User: How can a nanobody grip a site where exposed hydrophobic side chains lie among charged ones, on a surface made of helices, strands and loops? The target is a bacterial ABM domain-containing protein.

Target: MFARFYKFYITSEYFDDLLKFFDEKAKPLIESVDGHLGIHSVRTSETECIMVSFYTNKDAAEAASEKAAVIFVEMGKWMSAPPEVMGEGEVLRSLNLGH

Starting nanobody: QVQLVESGGGLVQPGGSLRLSCAASGSISSDSIMGWYRQAPGKQRELVAHIGIFGIANYADSVKGRFTISRDNAKNTVYLQMNSLKPEDTAVYYCNERTIKYTSSGGPSWKMYDSWGQGTQVTVSS

The predicted pose of the binder on its target:
Amino acid sequence: MFARFYKFYITSEYFDDLLKFFDEKAKPLIESVDGHLGIHSVRTSETECIMVSFYTNKDAAEAASEKAAVIFVEMGKWMSAPPEVMGEGEVLRSLNLGH
Amino acid sequence: QVQLVESGGGLVQPGGSLRLSCAASGSISSDSIMGWYRQAPGKQRELVAHIGIFGIANYADSVKGRFTISRDNAKNTVYLQMNSLKPEDTAVYYCNERTIKYTSSGGPSWKMYDSWGQGTQVTVSS
């Protein structure tokens, strides 16, 4: 399993529009991408969020990123700066407590 | 380099209408966000409206219900229909194209590119 961390810089008044776009358009596209295992997005401040994306392996991460470009282009409506790749790598441990 | 040219500005009375056009003169990505921004004297440039590749438009609160953005990808043109114009709509209106590109050639990264037109004056005065 491979993960990539993104930081997004979002103009604060557009967070609701961003979340609506995710639910209506981005989520179905992500679900159709082979080797994409899921996403968690966390709002870390009024103007920032961190997203972690999970993939089957590094090659799947590269292929998914190229195919997901249209999602990030659309998100550009609400961004004040380009997405930042904070880091990526092999998932060493995964513990799901099932709550 | 993409060149954006605005047209359709002018002098109009309160309650009047104008239609702005922005034409691209060069290679423009069909995967881009098109937008209109405005700047009044002594103020910061502010968003008026933008429209993405999914056809989803967003508007500043001050123009909702009065302005409509649309795009014609075949002509590489974006439009702003401005109805019920008010004196506070007086500004220079700028067309914007925004693209976001992925590259892996130096590690995974994303770049955001903005192109701006020279602007067209809209003046709403009695």

Reply: It has to cover the nonpolar patches without burying charges that lack a partner. All structures and outcomes here come from computation, with none measured in an experiment. Numbering runs sequentially along each chain, with no antibody scheme, and mutations are always in the binder.

User: What happens with p.Ser32Asp and p.Ile33Arg in CDR1?

Reply: Ser32 only grazes target Val73, while Ile33 rests on target Val73, Glu74, Gly76 and Lys77. Predicted affinity is much lower, and no reliable pose emerges. Two new charges may suit this partly nonpolar helix face poorly, though their effects cannot be separated.

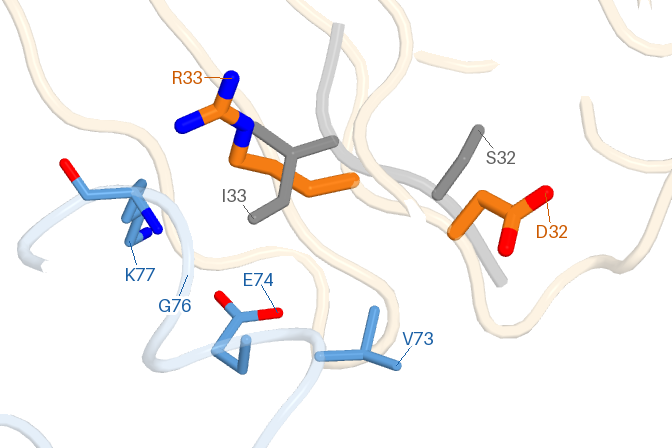
Mutations p.Ser32Asp and p.Ile33Arg by target Val73, Glu74, Gly76 and Lys77, with old side chains gray, new ones orange and target residues blue. Here and below, any dashes link polar atoms that lie close in one sampled model; only those that persist from model to model count as bonds in the text.

User: And p.Asn58Lys in CDR2?

Reply: Asn58 hydrogen-bonds to target Lys77. The mutation is predicted to be very harmful. The pose is uncertain, but repulsion between the two lysines is a plausible cause.

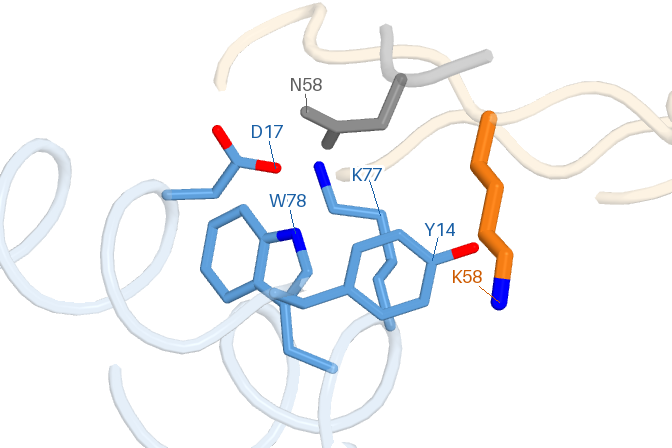
Mutation p.Asn58Lys with target Tyr14, Asp17, Lys77 and Trp78.

User: What about p.Gly52Arg?

Reply: Gly52, in CDR2, lightly brushes target Glu74 and Lys77. Predicted affinity falls far below that of the start, with no dependable pose. There may be no room for a long side chain.

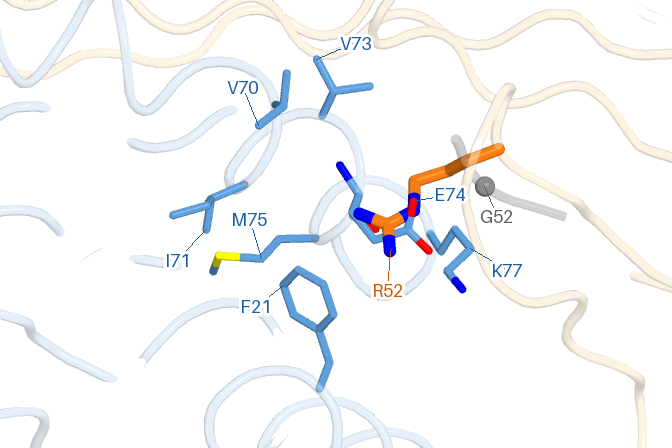
Mutation p.Gly52Arg, laid onto the earlier pose, near target Val73, Glu74 and Lys77.

User: How does p.Ile56Phe with p.Tyr102His fare?

Reply: Ile56 in CDR2 lies against target Lys25 and makes a backbone hydrogen bond to target Lys77. Tyr102 in CDR3 hydrogen-bonds to target Glu62 and covers target Ser65 and Glu66. Predicted affinity is lower. Phe56 keeps only the backbone bond and His102 has no stable contact, so either loss could matter.

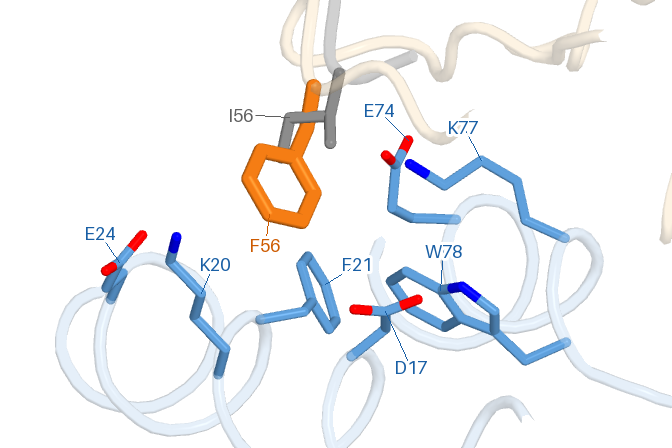
Mutation p.Ile56Phe near target Phe21, Glu24 and Lys77.

User: Suppose p.Ile33Val is paired with p.Pro108Ile.

Reply: Ile33 sits on the target helix around Val73, and Pro108 in CDR3 meets the target's strands at Arg4, Val85 and Glu88. The pair is predicted to be harmful. With no trustworthy pose, contacts cannot explain why.

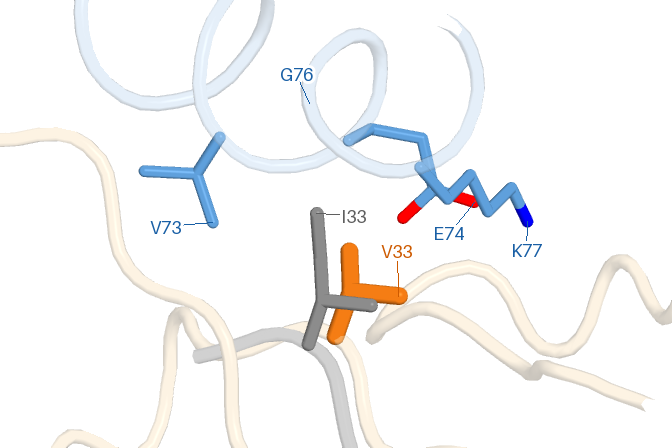
Mutation p.Ile33Val with target Val73, Glu74, Gly76 and Lys77.

User: What do p.Ile53Met and p.Ile56Tyr do?

Reply: Ile53 in CDR2 covers target Val70 and Val73, and its backbone bonds to target Glu74. Ile56 touches target Lys25 and Lys77. This variant has lower predicted affinity and no settled pose. Compact, branched side chains may fit this loop better than longer ones.

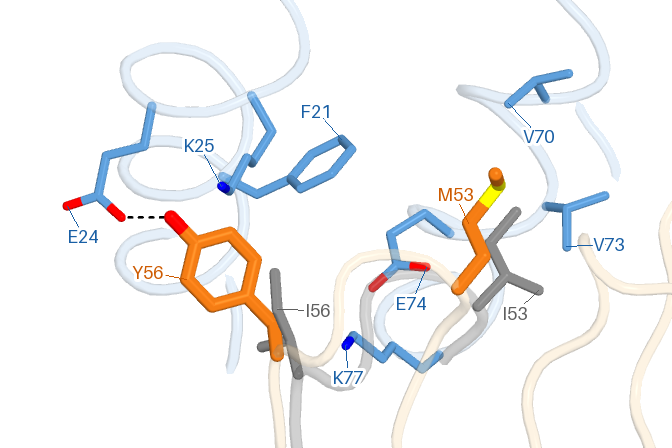
Mutations p.Ile53Met and p.Ile56Tyr near target Lys25, Val70, Val73 and Lys77.

User: And p.Met112Val in CDR3?

Reply: Met112 leans on Ala81 and Pro82 in a target loop. Predicted affinity is much lower. No convincing pose is found, but valine may be too short to reach that loop.

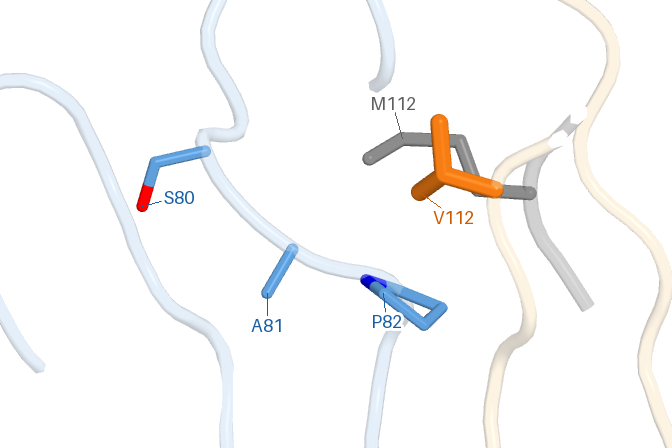
Mutation p.Met112Val, laid onto the earlier pose, by target Ser80, Ala81 and Pro82.

User: What about p.Asn58Asp?

Reply: The starting point is still Asn58 and its hydrogen bond to target Lys77. Predicted affinity is higher, making this the best design so far. Asp58 forms a salt bridge with target Lys77, hydrogen-bonds to target Trp78 and touches target Tyr14. The charge pairing seems to outweigh having target Asp17 nearby, which also fits the result with lysine.

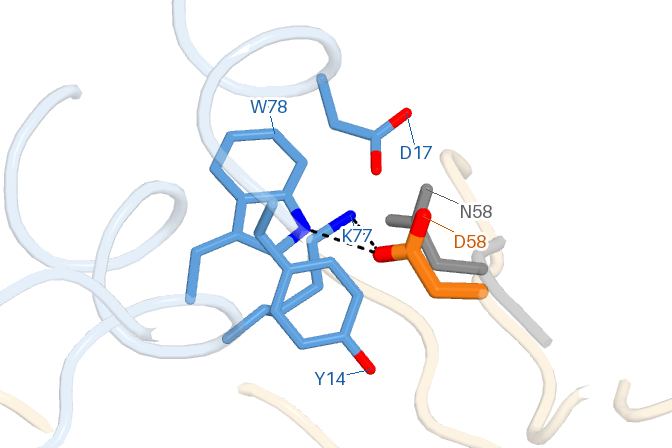
Mutation p.Asn58Asp with target Tyr14, Asp17, Lys77 and Trp78.

User: With Asp58 carried forward, what does p.Pro108Ile do alone?

Reply: Pro108 contacts target Arg4, Val85 and Glu88. The mutation is predicted to be harmful. Ile108 keeps the first two contacts but misses the third, and binder Tyr102 loses its bond to target Glu62. Removing the rigid proline may shift CDR3.

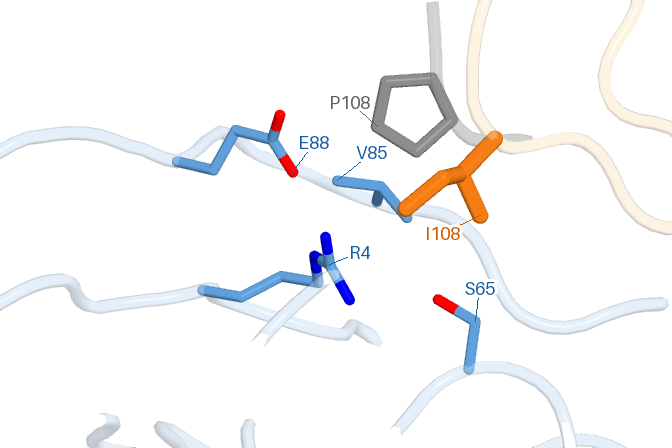
Mutation p.Pro108Ile with target Arg4, Ser65, Val85 and Glu88.

User: How about p.Arg98Tyr?

Reply: Arg98 in CDR3 hydrogen-bonds to the backbone of target Gly76 and Met79. Predicted affinity ends up much lower. Tyr98 merely skims target Val73, and both bonds are gone. Arginine's long reach and multiple donors probably suit the carbonyls at the end of this helix.

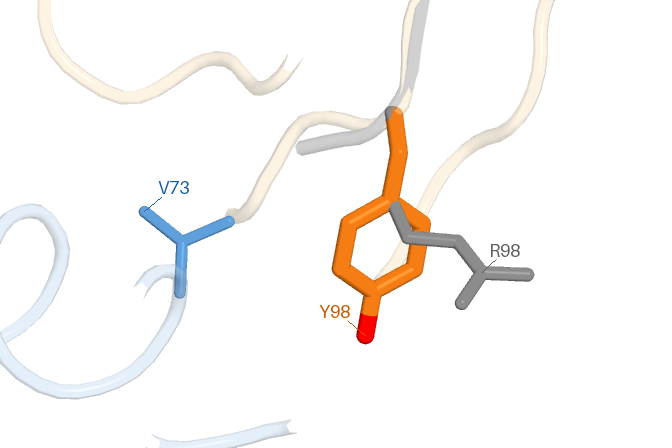
Mutation p.Arg98Tyr by target Val73, with the old binder laid onto the new pose.

User: And p.Tyr102Leu?

Reply: Tyr102 bonds to target Glu62 and rests on target Ser65. With leucine, predicted affinity is lower. Leu102 hardly reaches target Ser65, and binder Pro108 loses target Arg4 and Glu88. The tyrosine ring may help seat the whole loop.

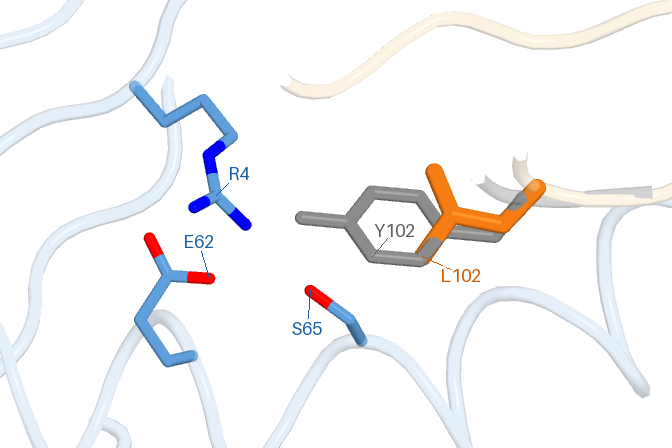
Mutation p.Tyr102Leu with target Arg4, Glu62 and Ser65.

User: What comes of p.Asp31Ile with p.Ile33Val?

Reply: In CDR1, Asp31 just grazes target Val73, while Ile33 contacts target Val73, Gly76 and Lys77. The pair is predicted to be helpful and joins Asp58 in the best design so far. Ile31 covers target Val70 and Val73, and Val33 retains target Val73 and Lys77, although two CDR2 backbone bonds to target Glu74 disappear. Replacing a charge with hydrocarbon beside two valines plausibly helps, but neither mutation is tested alone.

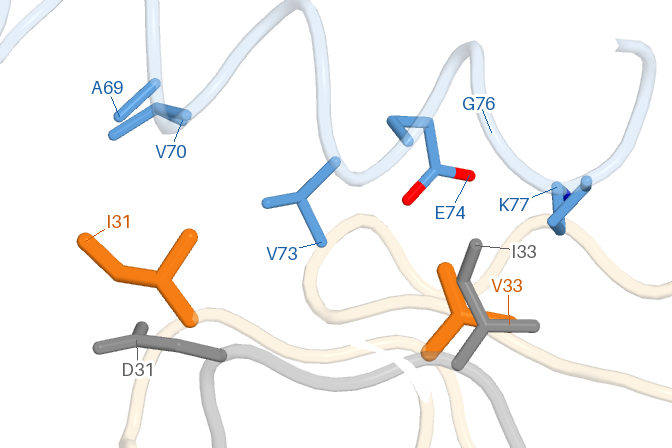
Mutations p.Asp31Ile and p.Ile33Val near target Val70, Val73 and Lys77.

User: On that design, what about p.Pro108Ile with p.Trp110Tyr?

Reply: Pro108 now touches target Val85 and Glu88, and Trp110 in CDR3 spreads over target Ser65, Ala68, Ala69 and Phe72. Predicted affinity is lower. Ile108 meets target Arg4 and Val85. Tyr110 bonds to the backbone of target Ser65 and contacts target Ala69, Phe72 and Val85, but not Ala68. The smaller ring may fill this patch less well, though both mutations could contribute.

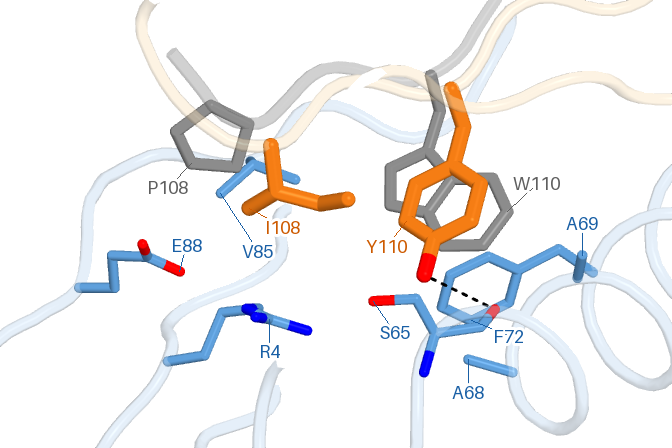
Mutations p.Pro108Ile and p.Trp110Tyr near target Arg4, Ala69, Phe72 and Val85.

User: And p.Ile51Val with p.Arg98Ser?

Reply: Ile51 in CDR2 has no lasting target contact, whereas Arg98 bonds to the backbone of target Gly76. Together the mutations are predicted to be very harmful, leaving no reliable pose. Serine is probably too short for that bond, in line with the tyrosine result, though Val51 may play a part.

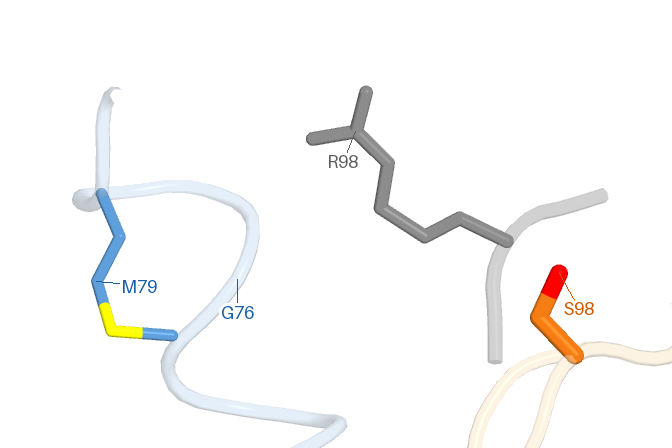
Mutation p.Arg98Ser with target Gly76 and Met79.

User: What happens with p.Ile31Leu and p.Pro108Ile?

Reply: Ile31 lies on target Val70 and Val73, and Pro108 on target Val85 and Glu88. Predicted affinity is higher, so both carry into the best design so far. Leu31 touches target Val70, and Ile108 touches target Arg4 and Val85. Binder Ile53 and Phe54 regain their backbone bonds to target Glu74, while binder Tyr102 trades target Glu62 for Ala69. The binder may sit better overall. Since p.Pro108Ile alone is predicted to harm an earlier design, the gain can be credited only to the combination.

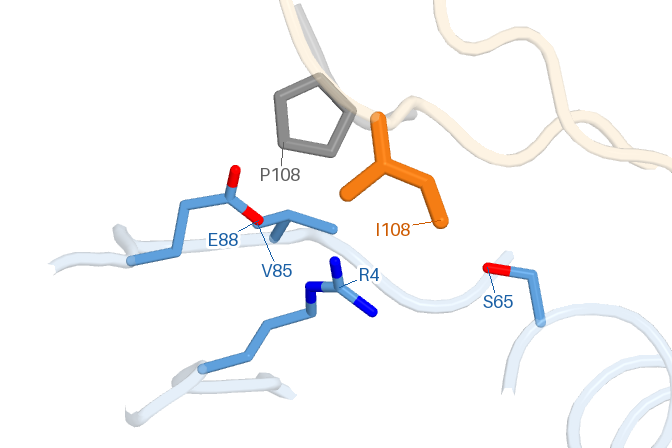
Mutation p.Pro108Ile near target Arg4, Ser65, Val85 and Glu88.

User: How does p.Gly52Leu with p.Tyr102Gln fare?

Reply: Gly52 is in faint contact with target Glu74 and Lys77, and Tyr102 rests on target Ser65 and Ala69. The variant has much lower predicted affinity and no dependable pose. Crowding at 52 and losing the ring at 102 would each fit earlier results.

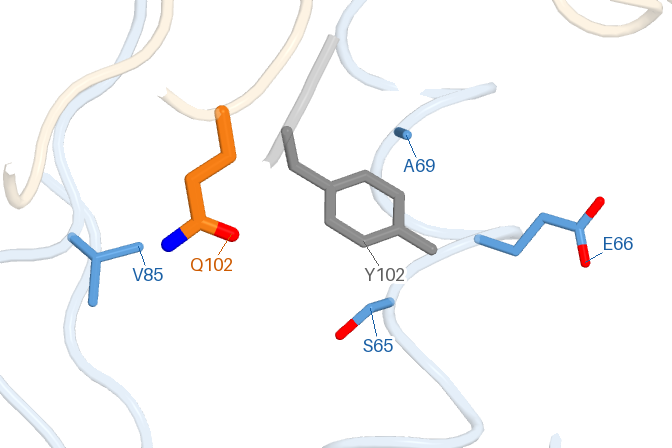
Mutation p.Tyr102Gln with target Ser65, Glu66, Ala69 and Val85.

User: What about p.Phe54Leu with p.Ile100Val?

Reply: Phe54 in CDR2 spans target Phe21, Lys25, Val70 and Glu74, and Ile100 in CDR3 contacts target Phe72 and Pro83. The pair is predicted to be strongly harmful. The pose is unresolved, but either smaller side chain could leave nonpolar surface poorly covered.

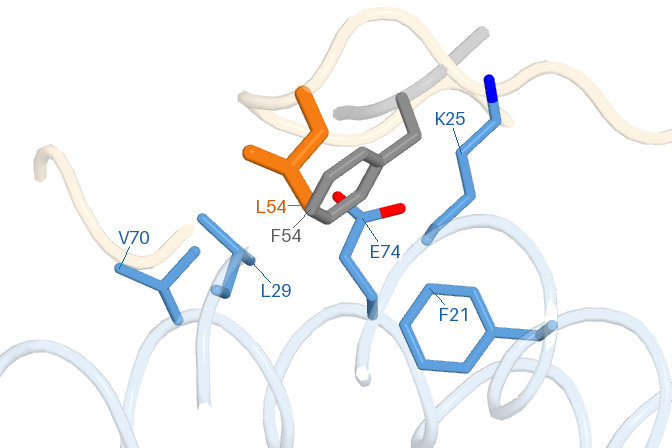
Mutation p.Phe54Leu near target Phe21, Lys25, Val70 and Glu74.

User: And p.Gly52Glu with p.Phe54Arg?

Reply: Gly52 brushes target Glu74 and Lys77, and Phe54 lies between the helices bearing target Phe21 and Val70. Predicted affinity is much lower, without a credible pose. Glu52 may be cramped, and Arg54 may bring charge into a spot suited to an aromatic ring.

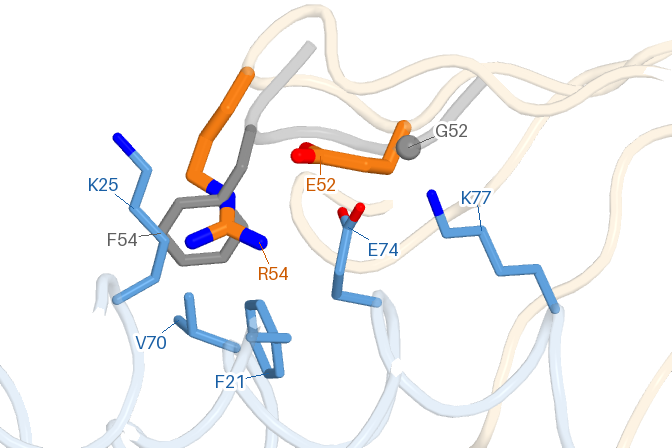
Mutations p.Gly52Glu and p.Phe54Arg, laid onto the earlier pose, near target Phe21, Lys25, Glu74 and Lys77.

User: Which design is best overall, and what does this target want?

Reply: The best carries p.Asp31Leu, p.Ile33Val, p.Asn58Asp and p.Pro108Ile. Its modelled interface is confident, and its predicted affinity is much higher than that of the start.

Final nanobody: QVQLVESGGGLVQPGGSLRLSCAASGSISSLSVMGWYRQAPGKQRELVAHIGIFGIADYADSVKGRFTISRDNAKNTVYLQMNSLKPEDTAVYYCNERTIKYTSSGGISWKMYDSWGQGTQVTVSS

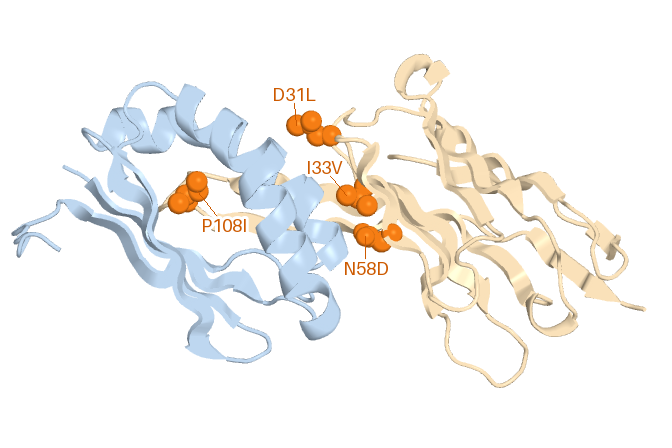
The whole final complex, with the target pale blue, the binder pale orange and side chains that differ from the start as orange spheres.

The predictions favor nonpolar cover for the target helix around Val70 and Val73, from binder Leu31, Val33 and Ile53, with aromatic Phe54 reaching across to target Phe21. In CDR3 they favor keeping Ile100 and Trp110 against target Phe72 and Pro83, Tyr102 on the helix near target Ser65, and a long Met112 on the target loop at Ala81 and Pro82. Isoleucine at binder position 108 is favored only in combination.

Two polar anchors have support from single mutations: binder Asp58 paired with target Lys77, and binder Arg98 bonded to the backbone of target Gly76.

The predictions argue against a positive charge at binder position 58, bulk in place of Gly52, and replacing Arg98 or Tyr102. They also disfavor shortening Met112 and, on evidence from paired mutations only, shrinking Phe54, Ile100 or Trp110, enlarging Ile56, or adding charge at binder positions 32, 33 and 54.